Client: My target is a haloacid dehalogenase-like hydrolase from Bacteroides: MAMKYKLLVLDVDGTLLNEAKEITKRTLSALLKVQQMGVRIVLASGRPTYGLMPLAKALELGNYGGFILSYNGCQIIRAENGEVLFERRINPEMLPYLEKKARKNGFAIFTYHDDTIITNDSDNRHIRNEALLNNLKIIKEEEFPLR

The starting design is this 64-residue minibinder: MKIRIDNYPDIKIALVEAESEEEIILALRVISSEYYEFKRIDDNEYEVYDRETGKTYDVTFERQ

Here is the predicted structure of the unmutated complex.
């Protein structure tokens, strides 16, 4: 029996996007045609799910039964409706230890929650740049990460 | 299910063929996860162990 599902999994930052962080018109056209031929597309990235949704929309993944593999595989999302099909989270007992290590080394620490970055250093330039890149809000939490 | 990984320098692409949505989810976890241990059975065949569930799967990979 022929396989029921055919999927093309693409690494976003190393494959889909050019150096300007854009999908070329040639790439967009090709991927839309592939989906019209019955292939489902999966976007794979270390980015948060919210930051991948504009790309999924531009590629019409929801119309062709595609998926999103966010947080380096820690979430698998159905693009059509946003359903979380699989999720792996950090053991919450590790969070105080990781925060302490980051503070001792002078690093900002942050996490994602839906459309928001939660961080111990809301004035950090790199965190602000990350929020702008992914259209995220920033919330400061003193005992981070809390969620 | 079948997973084909097509690696160029700086390009990461995988092709997945599956018979059910459960197989899709498993394949995507395999592609993205450090939590699987692979034991080679043959040139294209691996026994894949899921460290989180304790289940074992036979997976055929097509490599370039």
């Amino acid at each position: 029996m022929a396989m029921k599902y055919k999927l093309l999994v693409l690494d976003v930052d190393g494959t889909l996007l050019n150096e300007a962080k854009e999908i070329t018109k040639r790439t967009l056209s090709a991927l839309l045609k592939v989906q019209q031929m019955g292939v489902r597309i999966v976007l794979a990235s270390g980015r948060p799910t919210y930051g991948l949704m504009p790309l999924a929309k531009a590629l019409e993944l929801g119309n062709y039964g595609g998926f999103i593999l966010s947080y380096n595989g820690c979430q698998i999302i159905r693009a059509e409706n946003g359903e979380v099909l699989f999720e792996r989270r950090i053991n919450p007992e590790m969070l105080p230890y990781l925060e302490k290590k980051a503070r001792k080394n002078g690093f900002a620490i942050f996490t994602y929650h839906d459309d928001t970055i939660i961080t111990n250093d809301s004035d950090n330039r790199h965190i602000r740049n990350e929020a702008l890149l992914n259209n995220l809000k920033i919330i400061k939490e003193e005992e981070f990460p809390l969620r | 299910m079948k997973i084909r990984i097509d690696n160029y320098p700086d390009i990461k692409i995988a092709l997945v063929e599956a018979e059910s949505e459960e197989e899709i989810i498993l394949a995507l976890r395999v592609i993205s996860s450090e939590y699987y241990e692979f034991k080679r059975i043959d040139d294209n065949e691996y026994e894949v162990y899921d460290r989180e569930t304790g289940k074992t799967y036979d997976v055929t990979f097509e490599r370039q």

How does it sit?

Consultant: Every structure and outcome here is computed, not measured. The binder's second strand, Lys12 to Ala18, pairs with the target through backbone hydrogen bonds to Lys4, Tyr5, Leu7, Val9 and Asp11. Its first helix lies across the target's strands, with binder Ile24, Ile25 and Leu28 covering hydrophobic side chains. Binder Glu21 forms a salt bridge with target Arg78, and binder Glu52 with target Arg88.

Client: What does Leu28Lys + Tyr35Leu do?

Consultant: It underperforms in silico. Binder Leu28 rests among target Val42, Phe67, Leu69 and Ile76, while binder Tyr35 leans on target Arg88. The variant has no reliable placement. Burying a charge in that oily patch is plausibly costly, but the swaps cannot be separated.

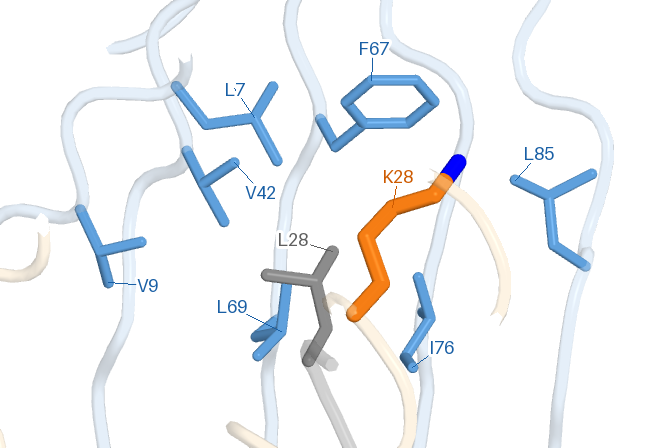
Leu28Lys near target Val42, Phe67, Leu69 and Ile76, with the old side chain gray, the new one orange and target residues blue. Throughout, dashed lines are the polar contacts of just the one model drawn; the text goes by what most predictions agree on, which may be fewer bonds.

Client: And Ser20Thr?

Consultant: It ties with the baseline and is not kept. Either loop residue only grazes target Tyr5. Elsewhere, binder Leu28 loses contact with target Phe67, and binder Glu52 fits less closely against target Arg88, at no evident cost.

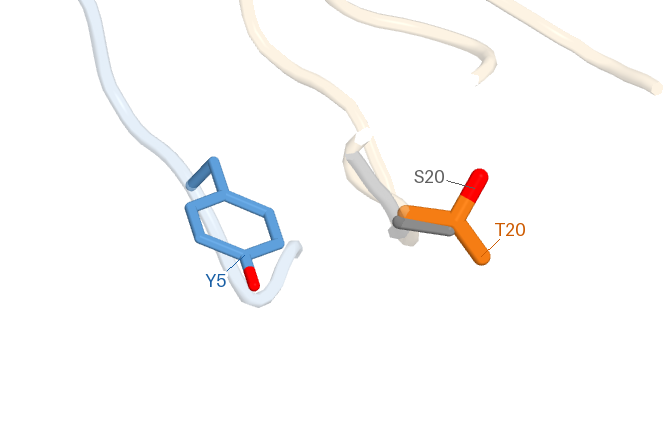
Ser20Thr beside target Tyr5.

Client: How about Glu19Ile + Arg29Val?

Consultant: The pair is predicted to impair binding. Binder Glu19 skims target Met3, Lys4 and Tyr5, and binder Arg29 lies against target Phe86, close to the like charge of target Arg88. Valine removes that repulsion but may be too short to cover the ring. With the new pose uncertain, either swap could be responsible.

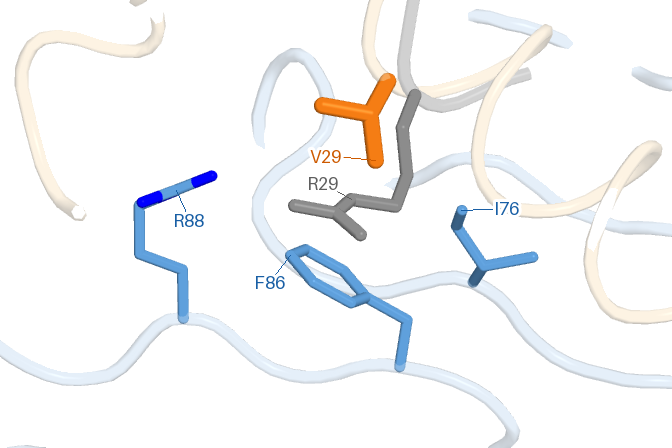
Arg29Val with target Ile76, Phe86 and Arg88.

Client: What happens with Leu15Phe?

Consultant: The calculation has no preference, so the baseline stays. The binder's leucine sits against target Leu8, whereas the ring only brushes target Leu7. That suggests the original side-chain contact contributes little.

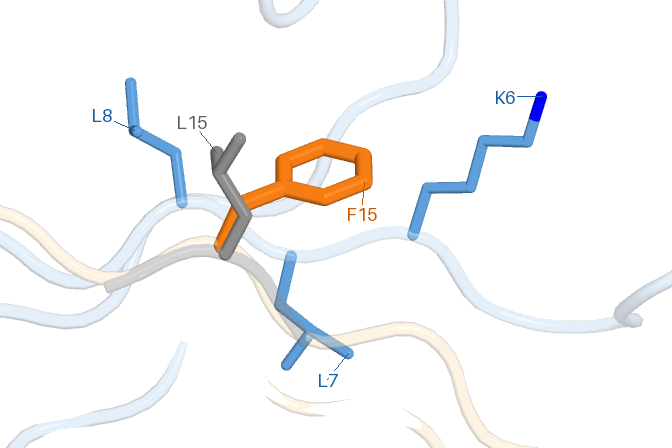
Leu15Phe with target Lys6, Leu7 and Leu8.

Client: Met1Ile + Asp10Trp?

Consultant: This design is inferior by the score. Neither binder loop residue touches the target steadily beforehand, and the variant cannot be placed with confidence, so the contacts leave the drop unexplained.

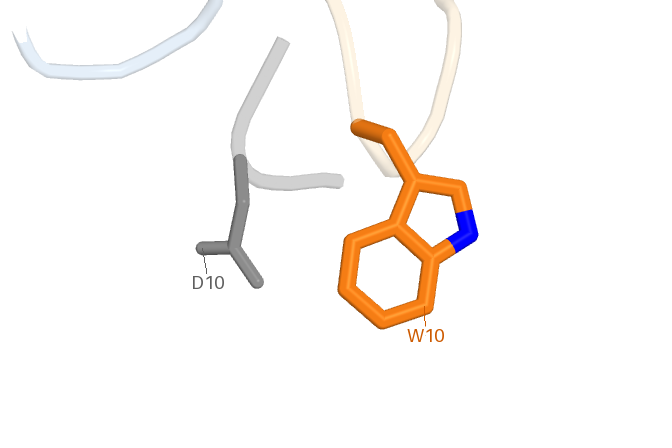
Asp10Trp, with the variant laid onto the earlier design's pose and no target residue near enough to draw.

Client: What about Glu52Asp?

Consultant: Predicted binding is about the same, and the swap is dropped. Aspartate keeps the charge that binder Glu52 offers target Arg88, on a shorter arm. The pose is too uncertain to say whether the salt bridge survives.

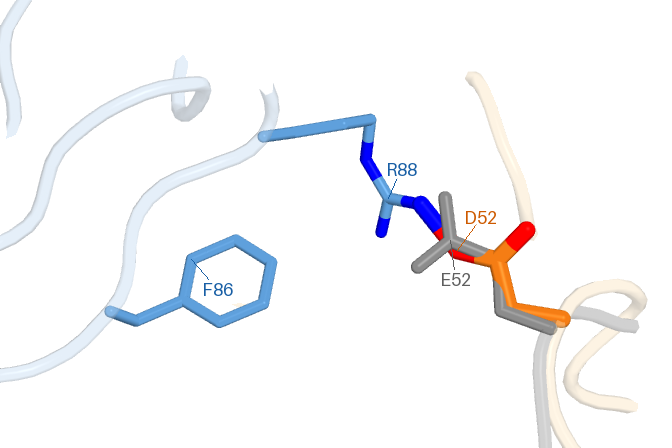
Glu52Asp with target Phe86 and Arg88.

Client: And Leu15Ile + Glu52His?

Consultant: It draws level in silico, leaving the baseline in place. Binder Ile15 only skims target Lys6, Leu7 and Leu8, and binder Ile13 loses target Leu10. Binder His52 still lies against target Arg88, with a hydrogen bond replacing the salt bridge, so a negative charge there seems dispensable.

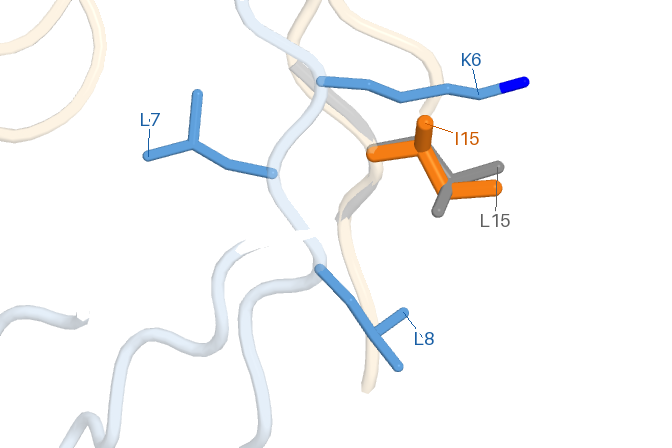
Leu15Ile with target Lys6, Leu7 and Leu8.

Client: How does Leu15Lys + Glu52Pro fare?

Consultant: It is neither favored nor disfavored, and is not adopted. The binder puts a charge where leucine meets target Leu8 and removes an acidic partner of target Arg88. Its placement is doubtful, but the tie fits both positions being tolerant.

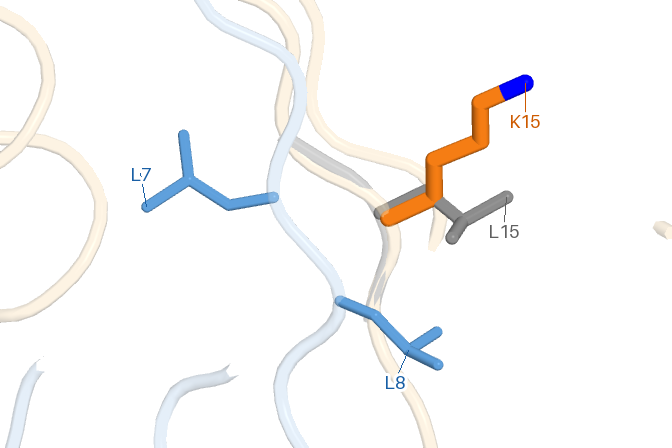
Leu15Lys with target Leu7 and Leu8.

Client: What of Ala14Ser + Ile25Val?

Consultant: It outperforms the starting design in silico and becomes the baseline. Binder Ser14 keeps alanine's backbone pairing and side-chain contact with target Val9, and the smaller binder Val25 still reaches target Leu85. Binder Ile11 gains a backbone hydrogen bond to target Thr15, while binder Glu52 loosens against target Arg88. The strand may seat better, though neither swap can take the credit alone.

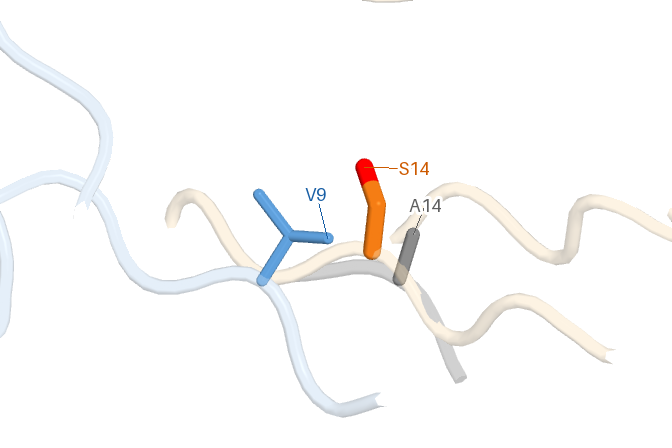
Ala14Ser beside target Val9.

Client: Met1Leu + Glu22Ala?

Consultant: That is predicted to bind worse. Neither binder residue has a steady partner on the target, and no dependable pose emerges afterward. The contacts offer no reason.

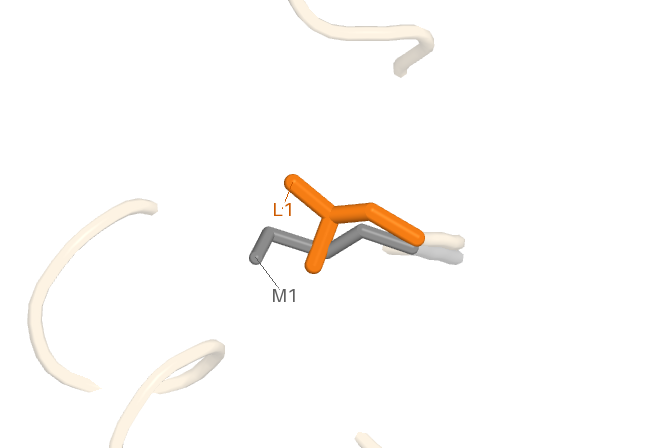
Met1Leu, with no target residue near enough to draw.

Client: And Lys12Gly + Ser20Thr?

Consultant: The calculation favors it, and both swaps carry forward. Binder Gly12 keeps the backbone pairing with target Asp11, but gives up lysine's contacts with target Asp11 and Gly14 and, in this model, the hydrogen bond to target Thr15. Binder Thr20 still only grazes target Tyr5. Since Ser20Thr alone is neutral on the starting design, glycine is the likelier contributor, perhaps by relieving crowding at the strand's end.

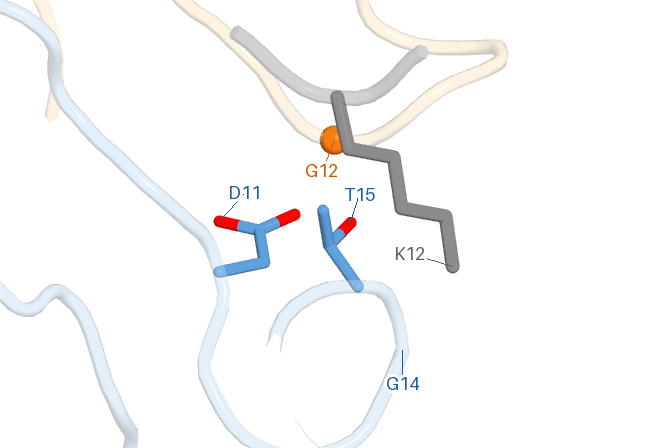
Lys12Gly with target Asp11, Gly14 and Thr15.

Client: What does Lys2Pro + Val30Ile do?

Consultant: It is superior by the score and becomes the baseline. Binder Pro2 comes just within reach of target Met3, and position 30 has no steady target contact either way. Binder Ile13 picks up target Leu8, while binder Tyr35 leaves target Arg88. A stiffer terminus or a better-filled binder core might help, but both are conjecture.

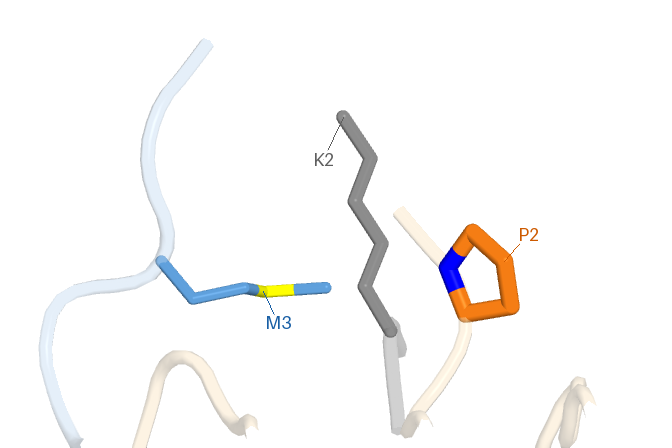
Lys2Pro beside target Met3.

Client: How about Leu28Ile + Glu34Leu?

Consultant: It is predicted to bind far worse, and the pose shifts. In this baseline, binder Glu34 forms a salt bridge with target Arg88, whereas leucine finds no steady partner. Binder Ile28 keeps target Val42 and Ile76 and even adds Leu69, but its branch near the backbone suits a helix less well. The lost bridge, the altered shape or both could be responsible.

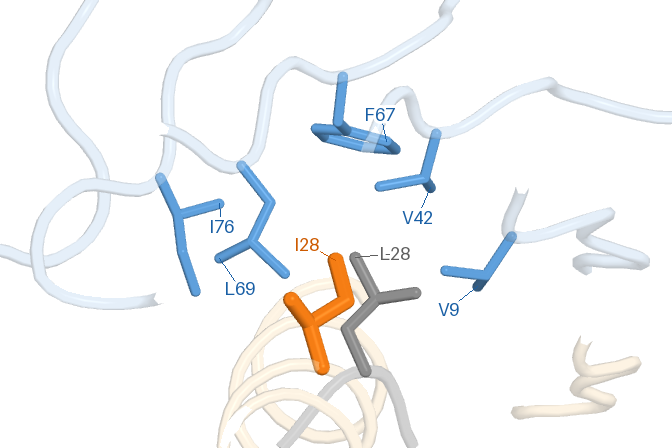
Leu28Ile with target Val9, Val42, Phe67, Leu69 and Ile76.

Client: And Ile24Val?

Consultant: Predicted binding is essentially unchanged, so the baseline stands. Valine meets the same target residues, Tyr5, Leu7 and Phe67, suggesting the extra carbon is unnecessary. Binder Glu21 also settles against target Phe67 and Leu85, without evident benefit.

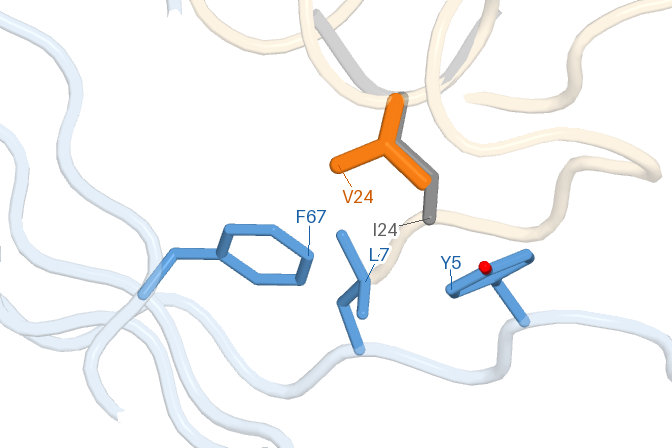
Ile24Val with target Tyr5, Leu7 and Phe67.

Client: What about Phe61Ile?

Consultant: It is predicted to improve binding and is kept. Neither side chain, on the binder's fifth strand, touches the target steadily, and binder Val16 actually loses its side-chain contact with target Leu7. The contacts do not explain the gain, which may arise within the binder's own fold.

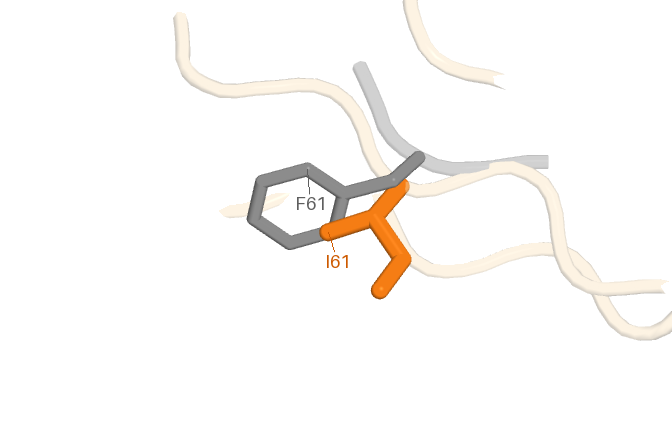
Phe61Ile, with no target residue near enough to draw.

Client: Asp6Arg + Ile24Val?

Consultant: This outperforms the baseline in silico and replaces it. Binder Val24 retains target Tyr5, Leu7 and Phe67, while position 6 has no steady target contact with either charge. Binder Val16 regains target Leu7, and binder Met1 meets target Met1. Ile24Val's tie on an earlier baseline hints at an indirect effect of the arginine, alone or in combination.

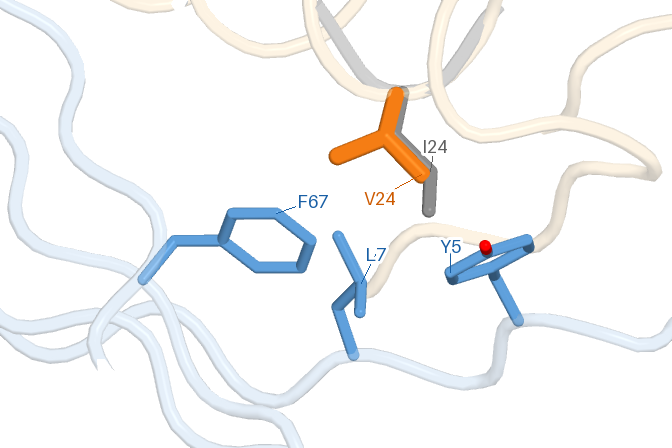
Ile24Val with target Tyr5, Leu7 and Phe67.

Client: And Ile11Leu + Tyr36Phe?

Consultant: It is on a par by the score and is not kept. Binder residue 11 bonds to target Thr15 through its backbone, which leucine does equally well, and neither ring at 36 contacts the target steadily. The contact between the two chains' Met1 residues disappears with little apparent effect.

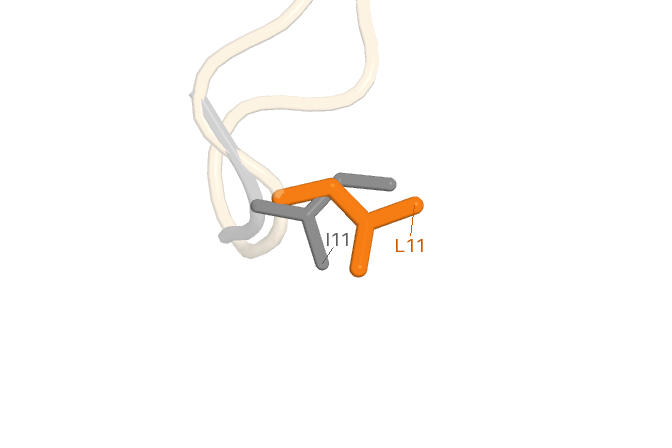
Ile11Leu, with no target residue near enough to draw.

Client: Which design is best overall?

Consultant: The one carrying Lys2Pro + Asp6Arg + Lys12Gly + Ala14Ser + Ser20Thr + Ile24Val + Ile25Val + Val30Ile + Phe61Ile. It is predicted to bind far better than the start, with a confidently modelled interface. Its sequence is: MPIRIRNYPDIGISLVEAETEEEVVLALRIISSEYYEFKRIDDNEYEVYDRETGKTYDVTIERQ

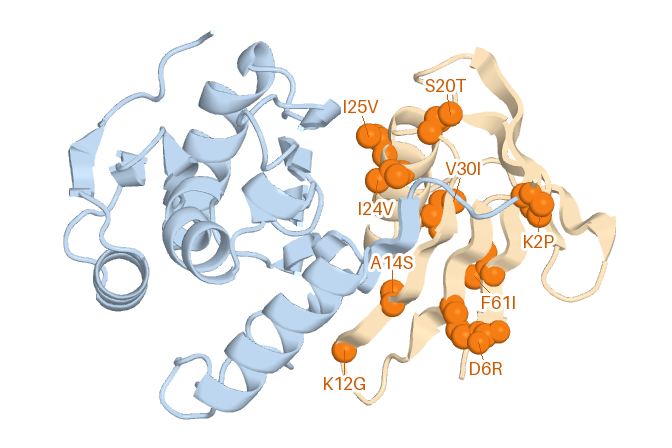
The final complex, with the target pale blue, the binder pale orange and side chains that differ from the start as orange spheres.

Client: So what does this target want from a binder?

Consultant: The predictions favor a strand whose backbone, at binder positions 12, 14, 16 and 18, pairs with target Asp11, Val9, Leu7, Tyr5 and Lys4, with further bonds from 11 and 12 to target Thr15. Small residues suit 12 and 14, hydrophobic Ile13 and Val16 lie against target Leu8, Leu10 and Leu7, and position 15 is tolerant.

On the helix, they favor hydrophobic side chains: valine suffices at 24 against target Tyr5, Leu7 and Phe67, and at 25 against Leu85, while leucine at 28 covers Val42, Leu69 and Ile76. The best design also keeps binder Arg29 against target Phe86, and acidic binder Glu21 and Glu34 opposite target Arg78 and Arg88. Position 52 appears forgiving.

The calculations disfavor designs that replace binder Leu28, Arg29, Glu34 or Met1, so these are best left alone, though each such swap comes paired with another and its individual cost is unknown.